The target was a Tubulin/FtsZ family GTPase domain protein from Capnocytophaga, and the binder was a minibinder of 68 residues. The structures and the binding effects described here were all computed, by modelling each complex and judging its interface; none was measured.

Target sequence: MKNNTSPIEELEKYQSDYEKRAKAIEAISQEITLIGVGGGGVNFLANAKQKLRASYTFLEYNLSQVPNIEEMLLGVKRLFLYTSLGGQTGSKITPLIAKAAHSMSIPTSVVVAFPATYEGGYRKNIAQIALDELRTCAIDHLEVVYQDDLKTFFGKYPLRHYFAALDDYILWNHMNPLIDEYIKEQIN

Starting binder sequence: MSEKDIDLVYKFAQAAYSDGFEEKEEEEVFAELKKASEEVKRAVLEGLKQDSPAAKRLRERFLREIGL

Folding the sequences together gives this model.
């Protein structure tokens, strides 16, 4: 075959790196699922959905409506999990989702918020047990956000906005960078 | 405010943001709030000014049992 290019082939060759990259990003984004687990997870996910404005799939784990974890994960290609550890639902269910995702060969990253000291020792103990379990899961990345490290940083926020600001901080400093890193790795 | 006072204020704000307290926990924190200074009570009330069902219910209980 001779290296003669038609106008159509020239257009394809001149398709900008930007357009190719944008199409690849969109395709990869459609394969991404975010799951928020428990009350803290649901709140985080509501903020993420509004702020990211991407074609990700957003799911909330509600025990009363989704009794089978494997059924929820059917068709999921790449999973990002969020929960606030220390509560019963997020601490109990998040490791179970991670284990199910692994058994289904779904690459998974997990971001968790570790309870602050003001929440009490029992919540910290529940959180530590769940965190130890997550560390034994075969997940691609586990990111732990210790709220005690952040409270002096967030002293500037009115209290009524503090937890929404915390969710937003976690989104932009922990969750979104992990998603962006994954997307960049896939485009290569 | 003391560290315990600050902790109490944050507990209420977190509960108002999320799904409130478990029943036993709620009784304990309101018992502590009743003994707290006016400064602490005002800080708690400020943190309850959120748009969740839990925040609304906690504000109603605050007005009924604590006042200002």
């Amino acid at each position: 075959m001779k290296n003669n290019t038609s106008p159509i082939e020239e257009l394809e060759k001149y398709q900008s790196d930007y357009e190719k990259r944008a199409k690849a990003i969109e395709a990869i984004s459609q394969e991404i699922t975010l799951i928020g687990v428990g009350g803290g997870g649901v709140n985080f996910l509501a903020n993420a959905k509004q702020k990211l404005r991407a074609s990700y799939t957003f799911l909330e784990y509600n025990l009363s409506q989704v009794p089978n974890i494997e059924e929820m994960l059917l068709g999921v290609k790449r999973l990002f999990l969020y929960t606030s550890l220390g509560g019963q639902t997020g601490s109990k269910i998040t490791p179970l989702i991670a284990k199910a995702a692994h058994s289904m060969s779904i690459p998974t990253s997990v971001v968790v918020a570790f309870p602050a000291t003001y929440e009490g020792g029992y919540r910290k103990n529940i959180a530590q047990i769940a965190l130890d379990e997550l560390r034994t899961c075969a997940i691609d990345h586990l990111e732990v956000v210790y709220q005690d490290d952040l409270k002096t940083f967030f002293g500037k926020y009115p209290l009524r906005h503090y937890f929404a600001a915390l969710d937003d901080y976690i989104l932009w400093n922990h969750m979104n960078p992990l998603i962006d890193e994954y997307i960049k790795e896939q485009i290569n | 405010m003391s560290e315990k006072d600050i902790d109490l204020v944050y507990k209420f704000a977190q509960a108002a943001y999320s799904d409130g307290f478990e029943e036993k926990e709620e009784e304990e924190v309101f018992a502590e709030l009743k003994k707290a200074s006016e400064e602490v009570k005002r800080a708690v009330l400020e943190g309850l000014k959120q748009d969740s069902p839990a925040a609304k219910r906690l504000r109603e209980r605050f007005l009924r049992e604590i006042g200002l």

The starting design laid its first helix along the target. On that helix, Y10 lay against the target's Y118, L159 and Y162, while the small A13 sat against L159 and F163. D7 and K11 both leaned on Y118, V9 touched L159, and Q14 reached Y118, F163 and E119, with a hydrogen bond to the last. At the helix's far end, Y17 met N43, F163 and A164 and hydrogen-bonded to D167. Elsewhere, E25 on helix 2 formed a salt bridge with the target's R123, and E46 on helix 3 formed one with R160. This design was the first baseline, and each step below was compared with the best design so far.

The first step brought three mutations: V9W and A13N on helix 1, and E25Q on helix 2. With V9W, A13N and E25Q installed, the binder was predicted to prove a far inferior binder, so the baseline stayed as it was. V9 and A13 had both rested on L159, and A13 on F163 too, while E25 had paired with R123. The new complex was modelled too uncertainly to show what replaced those contacts. One likely factor is that Q25, being neutral, could not keep the salt bridge, but the three mutations came together and cannot be separated.

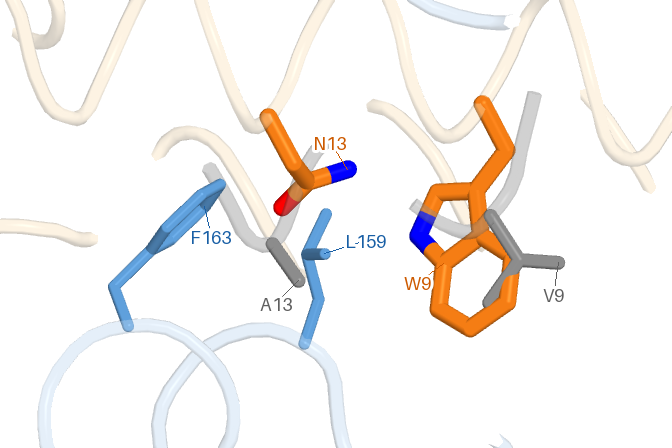
Close-up of V9W and A13N, with the old side chains gray, the new ones orange and the target's L159 and F163 blue. The close-ups each come from a single predicted structure, whose polar contacts are dashed; the description keeps to bonds found in a majority of the models.

The second step paired Q14H on helix 1 with E22Y in the loop after it. Swap in Q14H and E22Y, and the binder was predicted to end up a far stronger binder; both were carried forward. H14 kept its contacts with Y118 and F163 but gave up those with E119. E22 had made no steady contact, whereas Y22 touched Q88, Y122, R123 and I126, and its side chain hydrogen-bonded to the backbone of G86 and Q88. The gain probably owed much to this new aromatic contact area, though neither mutation was tried alone.

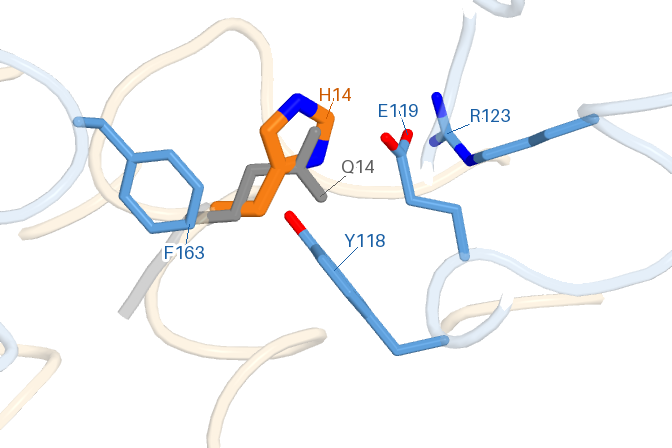
Close-up of Q14H, with the target's Y118, E119, R123 and F163.

The next step combined Y10F on helix 1 with V40T on helix 3. Should the binder carry Y10F and V40T, its affinity for the target was predicted to fall, and the baseline was kept. F10 still lay against Y118, L159 and Y162 but lost Y10's contact with F154. Position 40 had no steady contact before or after. The lost contact may have contributed, but the pairing leaves the cause open.

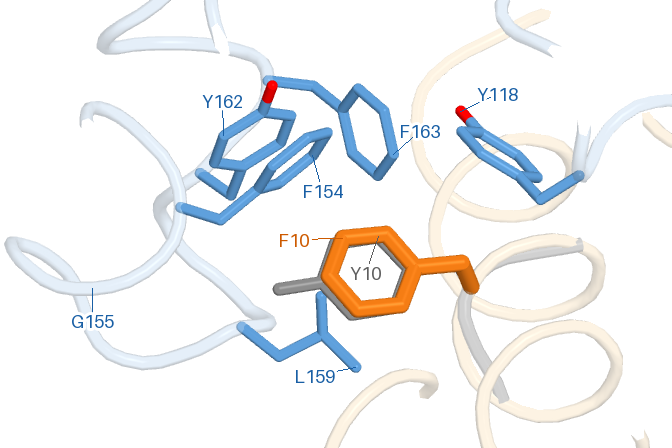
Close-up of Y10F, with the target's Y118, F154, G155, L159, Y162 and F163.

Then came K11E on helix 1, with S18N and D19K in the loop that follows. In the K11E, S18N and D19K variant, the bond with the target was predicted to be much weaker than in the baseline, which did not change. K11 had leaned on Y118, S18 had only grazed G39, G40 and N43, and D19's side chain had hydrogen-bonded to the backbone of G39. No dependable placement emerged for the replacements. Two of the mutations reversed a charge, and E11 would have sat near the target's own negative E119, a plausible source of repulsion.

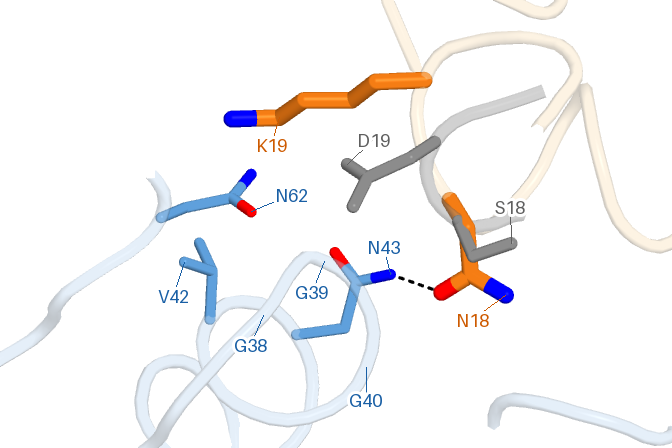
Close-up of S18N and D19K, with the target's G38, G39, G40, V42, N43 and N62.

Two helix 1 positions changed next, through D7K and A13S. With D7K and A13S installed, the binder was predicted to prove an inferior binder, and the baseline held. The contacts do not explain this: K7 still touched Y118, as D7 had, and S13 still touched L159 and F163, as A13 had. A possible reason is that serine's polar hydroxyl suited those two greasy residues less well than alanine's methyl, but the charge reversal at position 7 could equally be responsible.

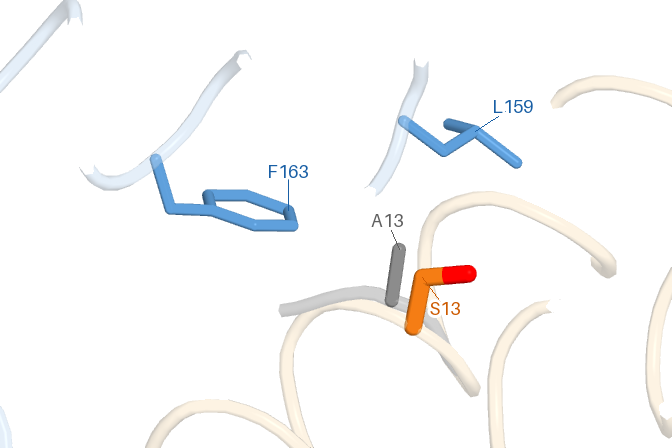
Close-up of A13S, with the target's L159 and F163.

The following step made Y22H in the loop and E25Y on helix 2. Swap in Y22H and E25Y, and the binder was predicted to end up a far weaker binder; neither was kept. Y22 had supplied the hydrogen bonds to G86 and Q88 and the broad contact reaching I126, and E25 had paired with R123. The model could not settle on a pose for the new pair. Y25 carries no negative charge to answer R123, which may be part of the reason.

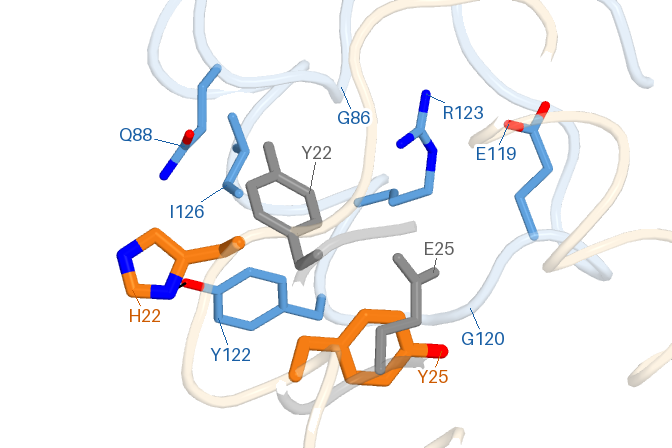
Close-up of Y22H and E25Y, with the target's G86, Q88, E119, G120, Y122, R123 and I126.

Next, Y10F returned, now with K11R beside it on helix 1 and F62V on helix 4. Should the binder carry Y10F, K11R and F62V, its affinity for the target was predicted to rise, and all three joined the baseline. F10 again lost F154 and kept Y118, L159 and Y162. R11 held Y118, added contact with E119, and hydrogen-bonded through its side chain to E119's backbone. H14 also gained a hydrogen bond to Y118, while position 62 had no steady contact either way. Since Y10F had fared worse in its earlier pairing, R11's added contacts are the likelier source of the gain, though this was not isolated.

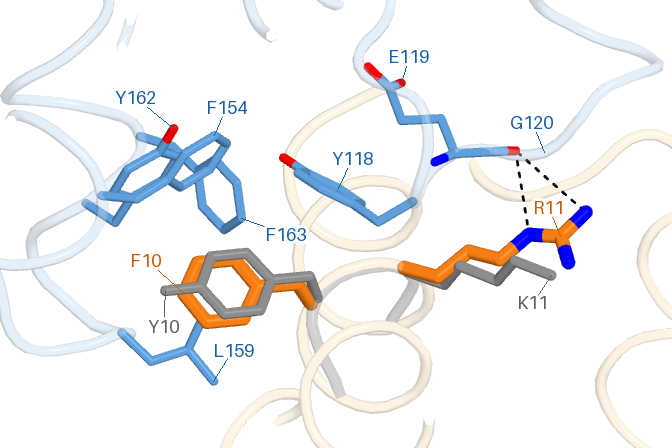
Close-up of Y10F and K11R, with the target's Y118, E119, G120, F154, L159, Y162 and F163.

Attention moved to the end of helix 1 and the loop beyond, with Y17W and D19N. In the Y17W and D19N variant, the bond with the target was predicted to be much weaker than in the baseline, which was retained. W17 kept its backbone hydrogen bond to N43 and its contact with F163, and added A164, but lost Y17's hydrogen bond to D167. N19 kept a hydrogen bond to N62 but lost the one to G39's backbone. The lost polar links probably cost more than the larger ring returned.

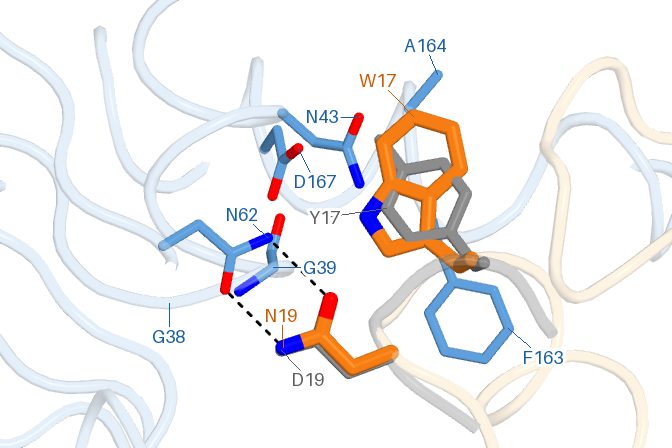
Close-up of Y17W and D19N, with the target's G38, G39, N43, N62, F163, A164 and D167.

A13F on helix 1 and Y22S in the loop followed. With A13F and Y22S installed, the binder was predicted to prove a far inferior binder, and the baseline was unchanged. F13 touched L159 but no longer F163, despite being larger than alanine. S22 met only Y122, losing Q88, R123, I126 and its hydrogen bonds to the backbone of G86, G87 and Q88. Serine is probably too small to span what the tyrosine had covered, though A13F may have added to the damage.

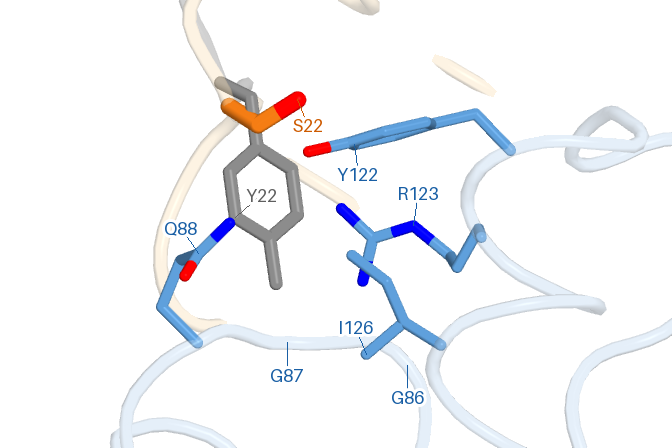
Close-up of Y22S, with the target's G86, G87, Q88, Y122, R123 and I126.

Three helix 1 positions then changed together: R11V, A13V and H14N. Swap in R11V, A13V and H14N, and the binder was predicted to end up a far weaker binder, so none was carried forward. V11 kept Y118 but lost E119 and its hydrogen bond. V13 held the same contacts as A13. N14 hydrogen-bonded to E119 and touched F163 but lost Y118 altogether. Some new contacts appeared around V9 and F10, evidently without making up the difference. Valine cannot form arginine's side-chain hydrogen bond, which is one probable cost among several.

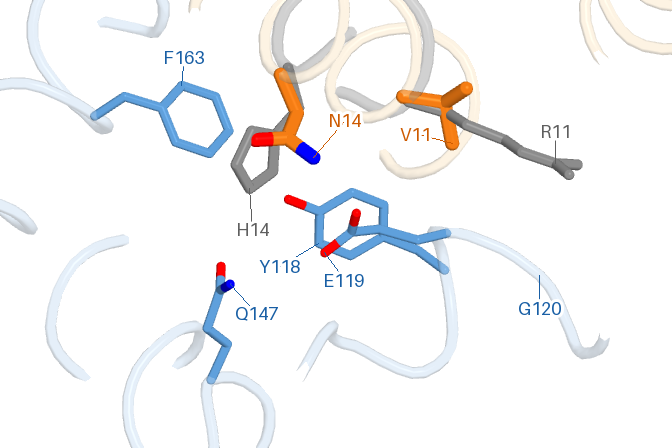
Close-up of R11V and H14N, with the target's Y118, E119, G120, Q147 and F163.

The next pair was F10I on helix 1 and E25R on helix 2. Should the binder carry F10I and E25R, its affinity for the target was predicted to fall sharply, and the baseline stood. F10 had rested on three target residues, Y118, L159 and Y162, and E25 had paired with R123. The modelled pose was too doubtful to show the new contacts. R25 would have set a positive charge facing the positive R123, so repulsion is a reasonable inference, with the loss of an aromatic ring at position 10 as a possible second cost.

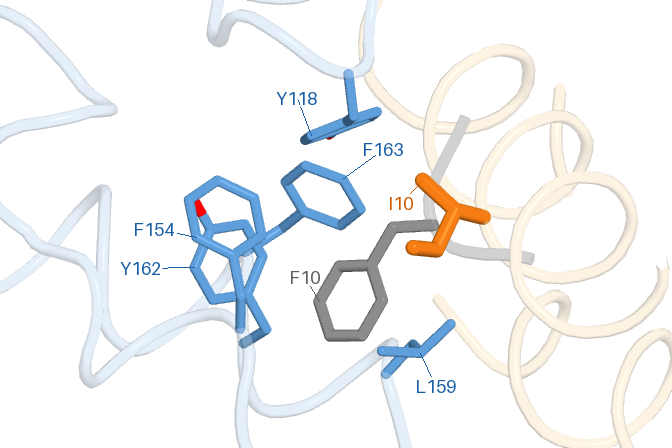
Close-up of F10I, with the target's Y118, F154, L159, Y162 and F163.

Helix 1 then took D7S, R11M and Y17H. In the D7S, R11M and Y17H variant, the bond with the target was predicted to be much weaker than in the baseline, which remained in place. S7 still touched Y118 and hydrogen-bonded to its backbone. H17 matched most of what Y17 had done, including the hydrogen bond to D167. M11 kept contact with E119 but lost Y118 and the hydrogen bond, and H14 moved off Y118. Methionine's inability to replace arginine's hydrogen bond may be the clearest loss, but the three changes were not separated.

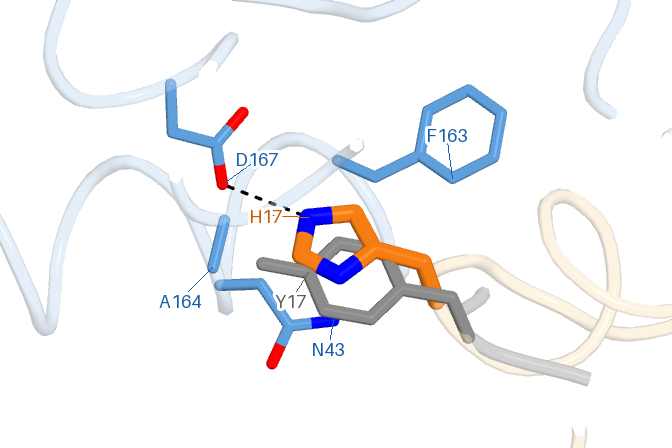
Close-up of Y17H, with the target's N43, F163, A164 and D167.

Position 17 changed again in the next step, as Y17R, together with L68V at the chain's end. With Y17R and L68V installed, the binder was predicted to prove a superior binder, and both entered the baseline. R17 kept N43 and F163 in contact and replaced the hydrogen bond to D167 with a salt bridge, although the backbone hydrogen bond to N43 disappeared. D19 exchanged G39 for hydrogen bonds to T89, and Y22 lost I126. Position 68 made no steady contact before or after, so the opposite charges of R17 and D167 are the more likely source of the gain.

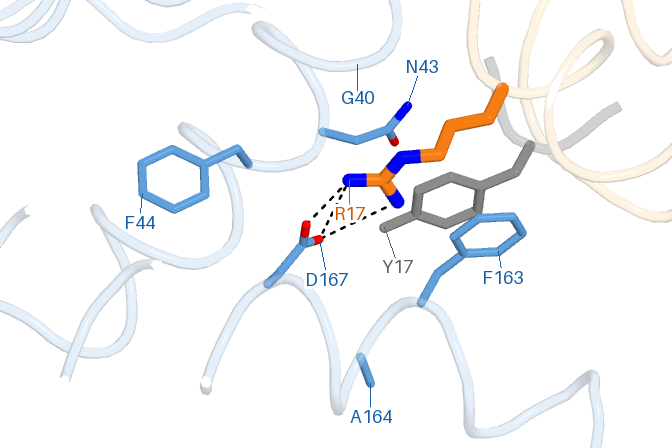
Close-up of Y17R, with the target's G40, N43, F44, F163, A164 and D167.

Helix 1 was altered at three places next, with R11K, H14F and R17Y. Swap in R11K, H14F and R17Y, and the binder was predicted to end up a far weaker binder; the baseline was kept. K11 touched only Y118, losing E119 and the hydrogen bond to its backbone. F14 held the same neighbours as H14 but not the hydrogen bond to Y118. Y17 regained its hydrogen bonds to N43 and D167 and touched G40, yet gave up the salt bridge. The likely theme is the loss of polar links at all three positions, with no way to rank them.

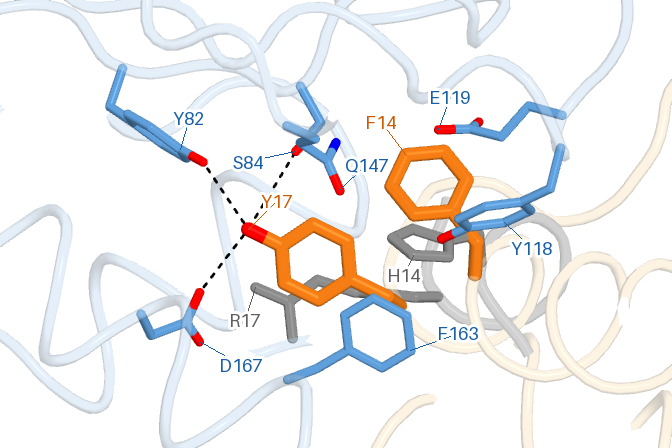
Close-up of H14F and R17Y, with the target's Y82, S84, Y118, E119, Q147, F163 and D167.

A13M on helix 1 and F21M in the loop came after that. Should the binder carry A13M and F21M, its affinity for the target was predicted to fall, and the baseline did not move. M13 touched L159 and F163, just as A13 had, and position 21 kept only a faint contact with R123. V9 and Y22 gained contacts with L159 and I126, while R11 lost Y118. The contacts give no clear explanation, though methionine's extra bulk may have shifted the helix slightly.

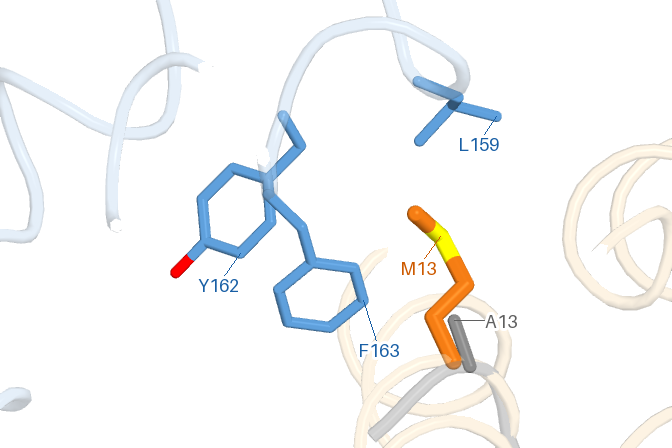
Close-up of A13M, with the target's L159, Y162 and F163.

The last step combined D7S and F10Q on helix 1 with F21V in the loop. In the D7S, F10Q and F21V variant, the bond with the target was predicted to be much weaker than in the baseline, which stood unchanged. D7 had by now added a salt bridge with K151 to its contact with Y118, and F10 still covered Y118, L159 and Y162. The replacements could not be placed with any confidence. Q10 would have put a polar side chain against a largely aromatic and greasy patch, a probable cost, while S7 could not have kept the salt bridge.

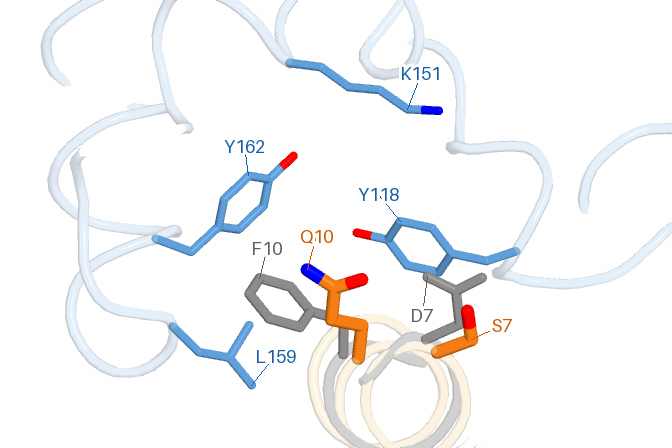
Close-up of D7S and F10Q, with the target's Y118, K151, L159 and Y162.

The best design overall was therefore the one that took in Y17R and L68V. It differed from the start by Y10F, K11R, Q14H, Y17R, E22Y, F62V and L68V, and its predicted binding was far stronger than the starting design's.

Final binder sequence: MSEKDIDLVFRFAHAARSDGFYEKEEEEVFAELKKASEEVKRAVLEGLKQDSPAAKRLRERVLREIGV

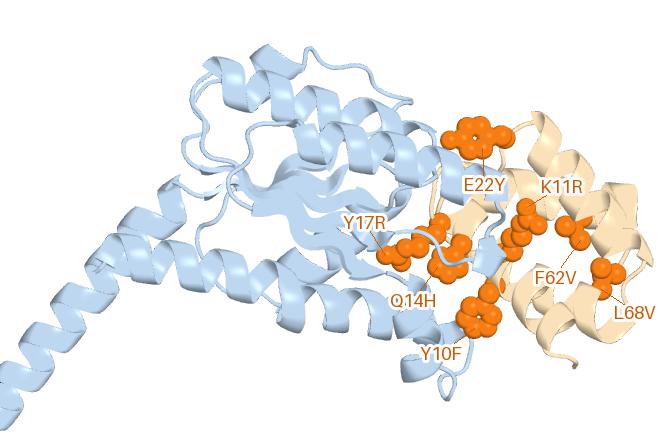
The whole final complex, with the target pale blue, the binder pale orange and the side chains that differ from the start shown as orange spheres.

Taken together, the predictions favor a first helix that matches the target residue by residue. Position 10 wants an aromatic ring against Y118, L159 and Y162; isoleucine and glutamine both appeared in much weaker variants, and whether phenylalanine truly beats tyrosine was never isolated. Position 13 wants to stay small and nonpolar beside L159 and F163: asparagine, serine, phenylalanine, valine and methionine all came with losses, though always alongside other mutations.

Charge matters around that core. Position 11 favors arginine, whose side chain reached E119's backbone when lysine, valine and methionine did not. Position 17 favors arginine opposite D167. Position 7 is best left as aspartate, near K151, and E25 should keep its negative charge facing R123, since its neutral and positive replacements all appeared in much weaker variants. Histidine served best at position 14, where it could touch Y118 and hydrogen-bond to it.

In the loop, position 22 favors a tyrosine that can lie on Q88 and hydrogen-bond to the backbone of G86 and Q88; histidine and serine both came with large losses. D19 is also best kept, as it found hydrogen-bonding partners in each baseline. The things to avoid are reversed charges, polar side chains in the greasy patch and added bulk at position 13. Because nearly every mutation was tried in company, these are preferences to test one at a time, not settled rules.